# An antibody Fv against a four-helix bundle

The binder covered a patch of helices and connecting loops on a four-helix bundle protein from the Microgenomates group, where hydrophobic side chains lay among charged ones. All structures and binding effects here were computed, not measured.

Target: MISTKQRLEDRLPILLRSVVRLCKKYQTELIAKRIIPQLVASIGSIGANYQEATAAMSKKDFVKCLKIARKEARESIIWLEGMDELSDGADKQIPEITQEVKEVSYILTSIISKTES

Starting Fv: VH: EVQLQESGPSLVKPSQTLSLTCSVTGDSRRARIWSWIRKFPGNKLEYMGYIFPNGFAVYHPSLKSRISITRDTSKNQHYLQLSSVTTEDTATYYCANGSLKYWGEGTLVTVSA VL: DIVLTQSPATLSVTPGDSVSLSCRASQSVSKYLHWYQQKSHESPRLLIKYASQSLSGIPSRFSGSGSGTDFTLSINSVETEDFGMYFCQQRKSETLTFGGGTKLEIK

Structure prediction before any mutation:
């Protein structure tokens, strides 16, 4: 079984690619054009902060980086729900990606909790 | 079955600020991006702008110097402010969701000396 | 801004007639065009999205066609409840715009 850290390291680039493909479908839609930069930035920041955590020099810095990654995961859900509203729930890729981000957030919460205990 | 309802004064004097409230009730899962639209005498519709749940707002460029859209998530309300109004701002004002599928009932605002 | 020109401005018909309402864009909007109905003292109601996509709860007598610059809303066998204003709306440009409307009225 792959460890939670190894699974996230592999999952986060895949998640980012899925989000980029989703965004391409909507790139000419008015409000979606405003969502896309925010969504891509927040999804990319999950991975960036997770990588920073794996290189952290202290337990405190490790947890801080993971908390920032979790904050970015939560923000990206706002943008994904906006895309779902614009499609009026017709694009099933959106709830699938949203669920993956929620699972990432749950995994990060678990790591933080175990590390702080 | 989301419901949107505009409220505010029906009469505003020139040079004052028009202030309206939109209240959102019911199932709001697909009404979290909140738009403002107005309909002028003569049936011309104008999209004014919108706001995201986190407070990020986007405005029509022609209104950007006078418009503010804000929100209060604890009350499930959002607000339109339009400053320095003239008689040309007399219209029926609507709130709607981001896709413009769900609309409020509209409220007529008259700008008159 | 993309200008949407609707014609005719007024269309007088008898219930049971079939009609077509035109919307022409000043530049291509691809399929990013919606149709709305607004009856007296009511808010706008979305009828057709993305030029031709139907919505649940909208009578099947309403249909849309076209792409680019020329779009049509068709009403097959007009009913008395259909009288009112019809607006097209484009969602392609940064400045979302509406047409001037067509009034559908009883002859």
């Amino acid at each position: 079984m792959i460890s939670t850290k190894q699974r996230l390291e592999d999952r986060l680039p895949i998640l980012l690619r899925s989000v980029v493909r989703l965004c391409k479908k909507y790139q000419t839609e008015l409000i979606a054009k405003r969502i896309i930069p925010q969504l891509v930035a927040s999804i990319g920041s999950i991975g960036a902060n997770y990588q920073e955590a794996t290189a952290a020099m202290s337990k405190k810095d490790f947890v801080k980086c993971l908390k920032i990654a979790r904050k970015e995961a939560r923000e990206s859900i706002i943008w994904l729900e906006g895309m779902d509203e614009l499609s009026d729930g017709a694009d099933k890729q959106i709830p699938e990606i949203t669920q993956e981000v929620k699972e990432v957030s749950y995994i990060l919460t678990s790591i933080i909790s175990k590390t702080e205990s | 079955e989301v419901q949107l309802q505009e409220s505010g004064p029906s009469l505003v004097k020139p040079s004052q600020t028009l202030s309206l409230t939109c209240s959102v009730t019911g199932d709001s899962r697909r009404a979290r991006i909140w738009s403002w639209i107005r309909k002028f005498p003569g049936n011309k519709l104008e999209y004014m702008g919108y706001i995201f749940p986190n407070g990020f707002a986007v405005y029509h460029p022609s209104l950007k110097s006078r418009i503010s859209i804000t929100r209060d998530t604890s009350k499930n309300q959002h607000y339109l402010q339009l400053s320095s109004v003239t008689t040309e701002d007399t219209a029926t004002y609507y709130c709607a969701n981001g896709s413009l599928k769900y609309w409020g009932e509209g409220t007529l605002v008259t700008v008159s000396a | 801004d993309i200008v949407l020109t609707q014609s005719p401005a007024t269309l007088s018909v008898t219930p049971g007639d079939s009609v077509s309402l035109s919307c022409r864009a000043s530049q291509s909007v691809s399929k990013y065009l919606h149709w709305y109905q607004q009856k007296s003292h009511e808010s706008p109601r979305l009828l057709i999205k993305y030029a031709s996509q139907s919505l649940s709860g909208i009578p099947s007598r309403f249909s849309g066609s076209g792409s680019g610059t020329d779009f049509t809303l068709s009403i097959n066998s007009v009913e008395t409840e259909d009288f009112g204003m019809y607006f097209c709306q484009q969602r392609k440009s940064e400045t979302l715009t509406f047409g001037g409307g067509t009034k559908l009225e009883i002859k």

H: and L: mark the binder's heavy and light chains, each numbered sequentially, and unprefixed residues are the target's. At the start, the heavy chain covered I31, I35, I78 and W79 and reached the acidic E81, E85 and D88, while the light chain held the T28–L30 loop.

## The light-chain edge and the patch around I31

Computed binding for L:L55→A was about unaltered. Neither side chain at this CDR-L2 position touched the target consistently, so shortening it probably cost little. The starting Fv remained the best design so far.

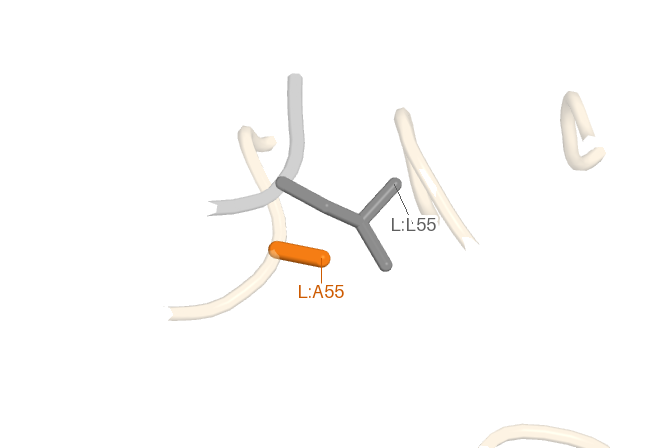
L:L55→A, with no target residue near enough to draw; close-ups show old side chains in gray, new ones in orange and target residues in blue. Throughout, dashed lines are the polar contacts of just the one model drawn; only those that persist from model to model count as bonds in the text.

For the mutant combining H:I33→N, H:S99→E and L:K92→Q, we'd expect far weaker binding than the starting design's. H:I33 had rested against I31, G82 and E85, while the other two only grazed the target. The mutant could not be placed reliably, so its contacts were unknown. Lost hydrophobic packing or a new acid near E85 might have been responsible.

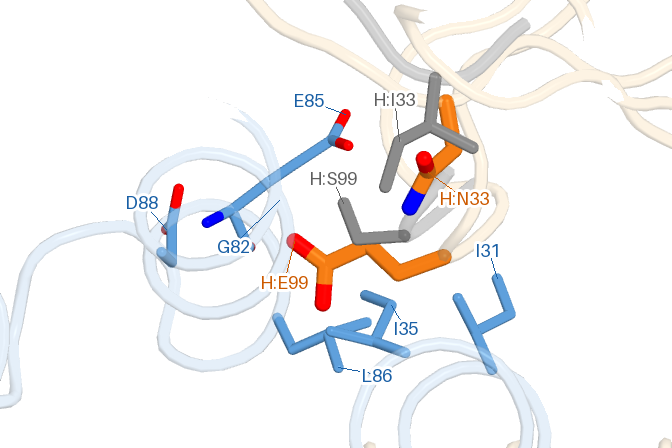
H:I33→N and H:S99→E, with I31, I35, G82, E85, L86 and D88.

With H:I33→W alone, binding was expected to decrease sharply. Tryptophan kept the isoleucine's contacts, including the backbone hydrogen bond to E85, and added L86. However, H:Y50 lost I31, and H:R30 lost D88 and G89, suggesting that the large ring displaced its neighbours.

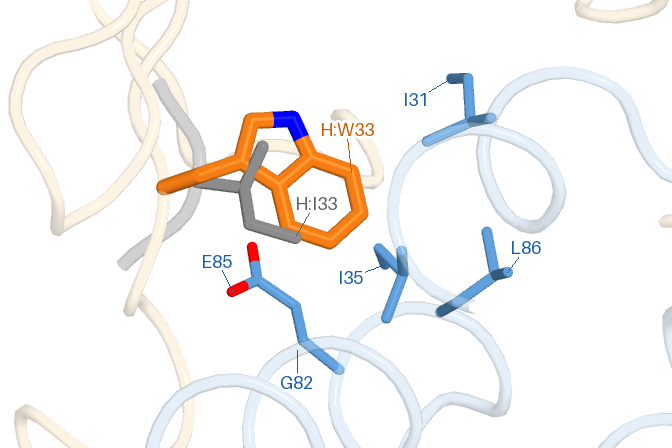
H:I33→W, with I31, I35, G82, E85 and L86.

H:Y50→D was predicted to bind far worse than the starting design. The CDR-H2 tyrosine had lain against I31, whereas aspartate found no lasting partner. A short, charged group was presumably poor cover for that hydrophobic side chain.

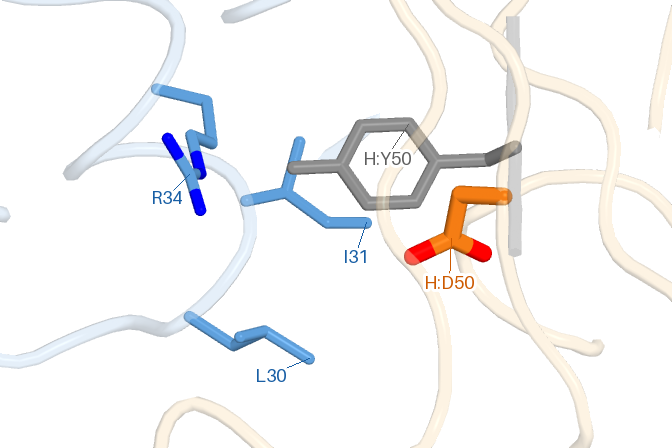
H:Y50→D, with L30, I31 and R34.

L:Y50→F with L:L96→I left modelled binding roughly flat. Phenylalanine lacked the hydroxyl that had hydrogen-bonded to E29, and isoleucine met L30 as leucine had. That hydrogen bond appeared dispensable in this pairing, and the starting design stayed in place.

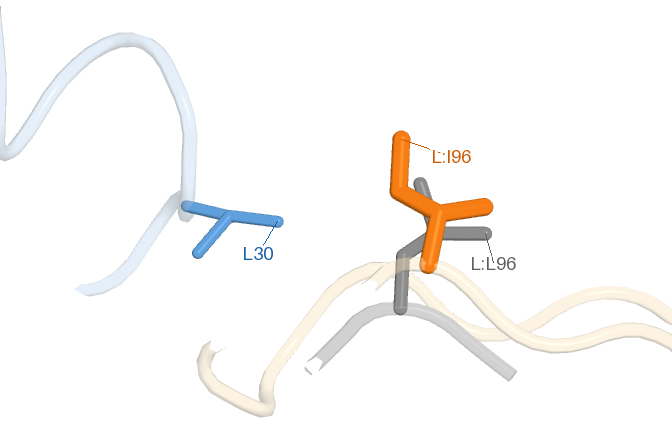
L:L96→I, with L30.

## The heavy-chain loops and the T28 loop

Per the model, H:R32→Y moved binding downward. This CDR-H1 arginine had formed a salt bridge with E81. Tyrosine still touched E81 and kept the backbone hydrogen bond to E85, but was neutral and stiffer, and either property could have mattered.

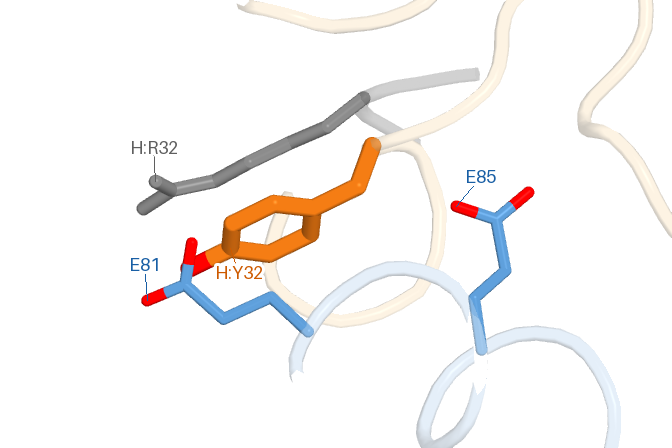
H:R32→Y, with E81 and E85.

Computed binding was tighter for H:Y50→H, H:S99→G and L:S93→N together. Histidine kept a ring against I31, and glycine, like serine, only brushed E85 and L86. In CDR-L3, the asparagine gained a backbone-to-backbone hydrogen bond with T28, while elsewhere H:R32 reached I78. No single replacement could be credited, and all three were carried forward as the best design so far.

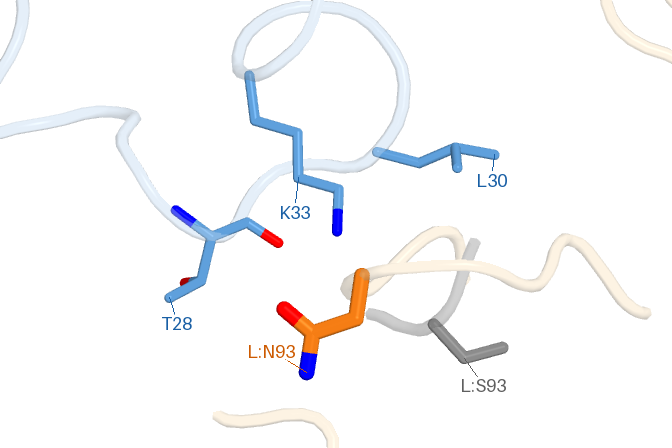
L:S93→N, with T28, L30 and K33.

For H:N54→F, we'd expect weaker binding than that of the best design so far. Asparagine had touched W79, and phenylalanine extended this to E75 and I78. Meanwhile H:R32 lost I78, so the ring may have intruded on its neighbour's packing. The wider contact brought no predicted benefit.

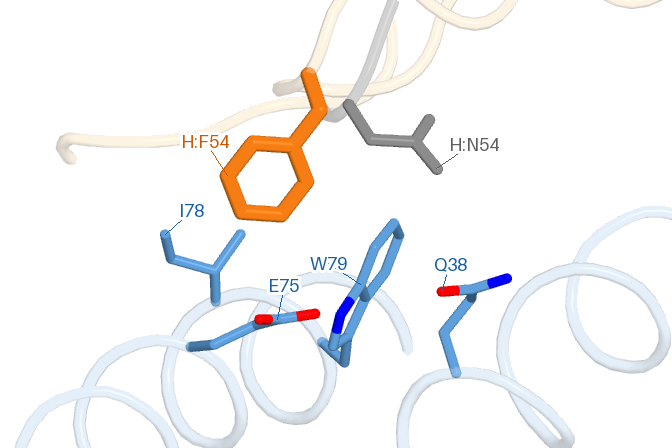
H:N54→F, with Q38, E75, I78 and W79.

Once H:R29→D and L:N93→M were introduced, binding was expected to decrease. H:R29 had touched E81, though it also lay near the like-charged K102, and aspartate engaged neither. Methionine gave up the backbone hydrogen bond to T28, and H:I33 lost its packing against I35 and E85. Either replacement could have contributed.

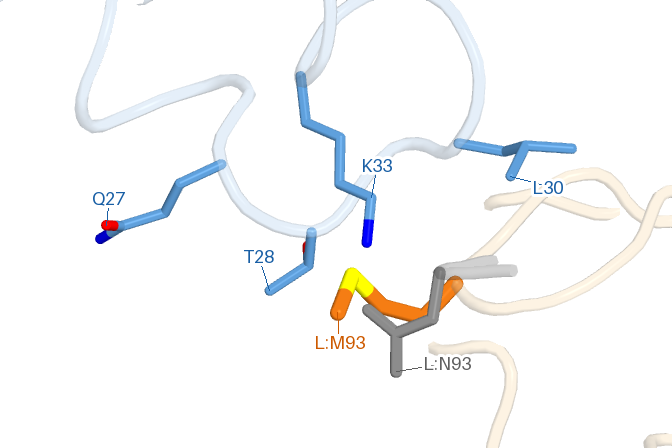
L:N93→M, with Q27, T28, L30 and K33.

The mutant with H:F56→H, H:V58→D and L:N93→G was predicted to be worse than the best design so far. Aspartate formed a salt bridge with R34, but histidine lost the phenylalanine's contact with that same residue, and the hydrogen bond from L:N93 to T28 disappeared. The new charge pair, probably exposed to water, apparently did not make up for the other changes.

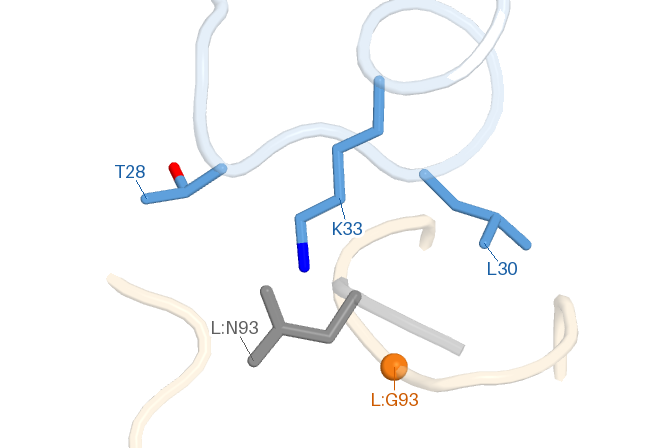
L:N93→G, with T28, L30 and K33.

## The acidic stretch from E81 to D88

H:A31→I sent modelled binding up. Alanine had scarcely reached E85, whereas isoleucine lay against it, plausibly covering the nonpolar stem of the glutamate. H:I33 also gained L86 and H:N97 hydrogen-bonded to E85, although both contacts had appeared in weaker mutants too. This replacement joined the best design so far.

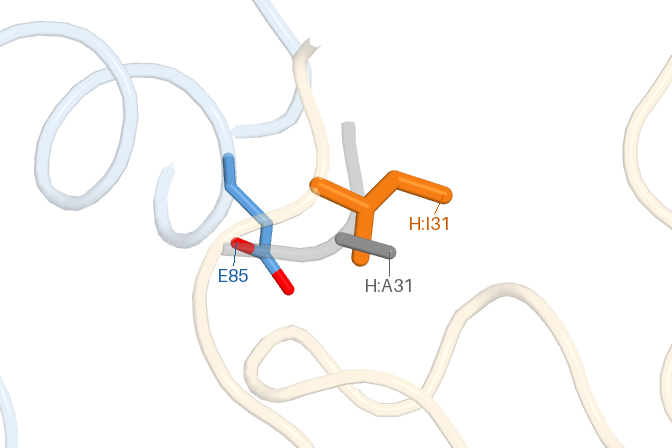
H:A31→I, with E85.

Per the model, L:K49→T with L:N93→G moved binding upward again. The framework lysine had formed a salt bridge with D88 and hydrogen bonds to the backbone of S87 and D88, while threonine only touched S87. Glycine kept a backbone hydrogen bond to K33 but lost the one to T28.

Nearby, L:Y50 settled against Y26 and E29, perhaps given room by the shorter threonine, although H:I31 lost its contact with E85. The glycine had also been part of a weaker mutant, so its own effect remained unclear. Both replacements were carried forward.

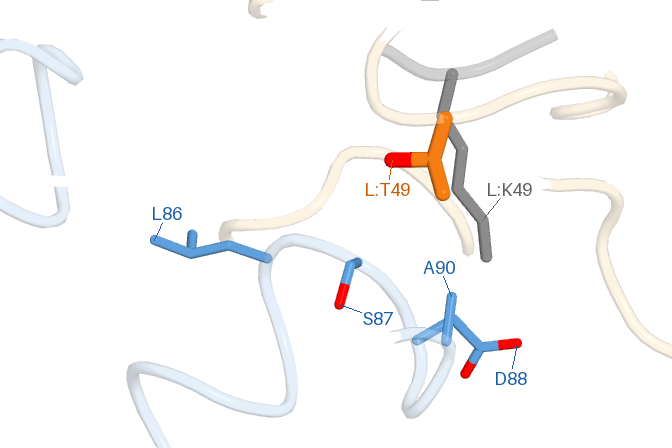
L:K49→T, with L86, S87, D88 and A90.

Computed binding for H:R32→M was essentially unaltered, and arginine was retained. Methionine lost the salt bridge to E81 but kept the packing against I78, E81 and G82 and the backbone hydrogen bond to E85. Set beside the tyrosine result, this suggested that a long, flexible side chain suited the site. H:R30 also took over the salt bridge, which may have masked the lost charge.

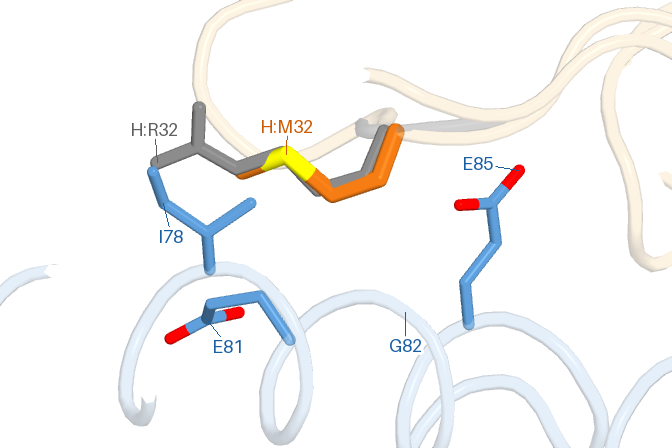
H:R32→M, with I78, E81, G82 and E85.

## CDR-L3 and the heavy-chain contacts

For L:R91→T, we'd expect weaker binding than that of the best design so far. Arginine had formed a salt bridge with E29, touched I31 and hydrogen-bonded to the backbone of L86. Threonine kept the backbone hydrogen bond with L30 and hydrogen-bonded to E29, but seemed to lack the charge and length needed to span both parts of the site.

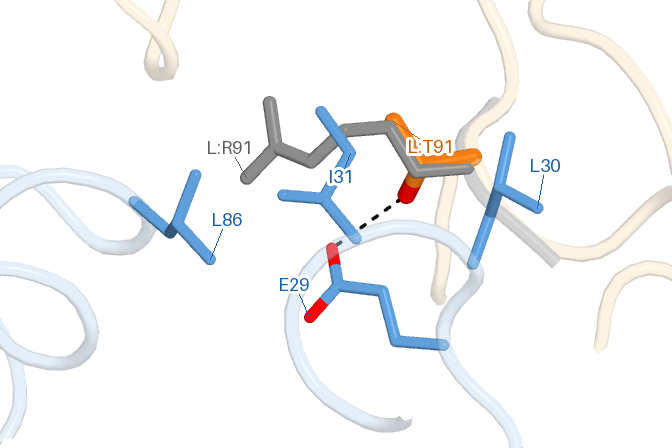
L:R91→T, with E29, L30, I31 and L86.

With H:N54→S and L:G93→F, binding was expected to decrease greatly. Serine all but lost W79, and phenylalanine only skimmed L30, without the glycine's backbone hydrogen bond to K33. L:R91 also left I31. The bulky ring may have disturbed CDR-L3, but the two replacements were not tested separately.

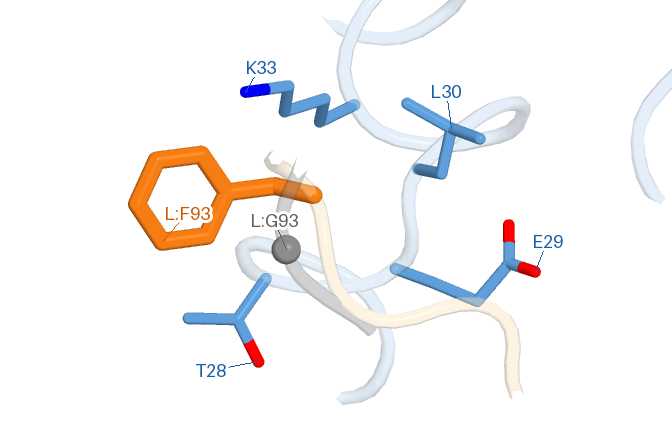
L:G93→F, with T28, E29, L30 and K33.

The mutant combining H:R30→K, H:R32→K and H:G99→E was predicted to bind worse than the best design so far. H:K32 preserved the arginine's contacts, but H:K30 had little hold on E81. The CDR-H3 glutamate sat against E85 and close to the like-charged D88, and H:K101 lost its packing against D88. Repulsion was a plausible cause, though it was not isolated.

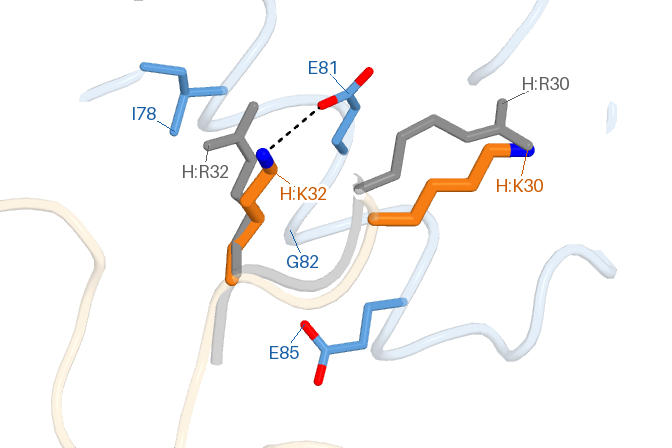
H:R30→K and H:R32→K, with I78, E81, G82 and E85.

## The whole interface

The best design overall carried H:A31→I, H:Y50→H, H:S99→G, L:K49→T and L:S93→G, the last by way of asparagine. It was predicted to bind far better than the start, with a confidently modelled interface.

Final Fv: VH: EVQLQESGPSLVKPSQTLSLTCSVTGDSRRIRIWSWIRKFPGNKLEYMGHIFPNGFAVYHPSLKSRISITRDTSKNQHYLQLSSVTTEDTATYYCANGGLKYWGEGTLVTVSA VL: DIVLTQSPATLSVTPGDSVSLSCRASQSVSKYLHWYQQKSHESPRLLITYASQSLSGIPSRFSGSGSGTDFTLSINSVETEDFGMYFCQQRKGETLTFGGGTKLEIK

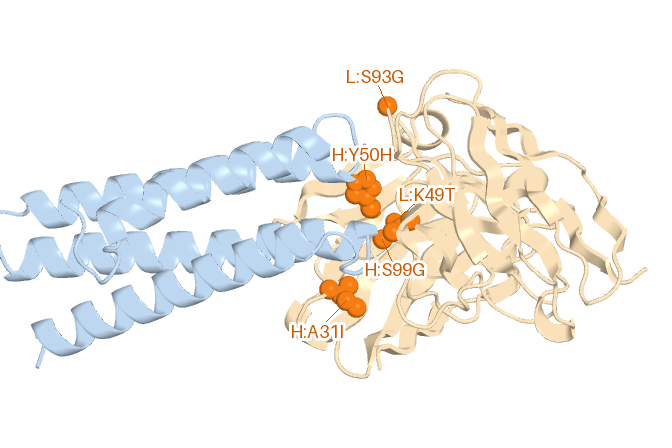
The final complex, with the target in pale blue, the binder in pale orange and side chains that differ from the start as orange spheres.

The predictions favored closely fitted cover over the target's hydrophobic patch: isoleucine at H:33, a ring at H:50 against I31, and asparagine at H:54 beside W79. H:F52 spanned I31, R34, I35 and W79, though it was never varied. Along the acidic helix, they favored isoleucine over alanine at H:31 and a long, flexible side chain at H:32, with backbone hydrogen bonds to E85 and H:K101 paired with D88. On the light chain, they favored arginine at L:91 between E29 and L86, and threonine at L:49 together with glycine at L:93.

They disfavored large rings at H:32, H:33 and H:54, aspartate at H:50, and a short side chain at L:91. Glutamate at H:99 and bulky hydrophobic residues at L:93 also looked best avoided, although these appeared only in combined mutants. Overall, predicted binding seemed to depend more on how neighbouring side chains fitted together than on added contacts or salt bridges.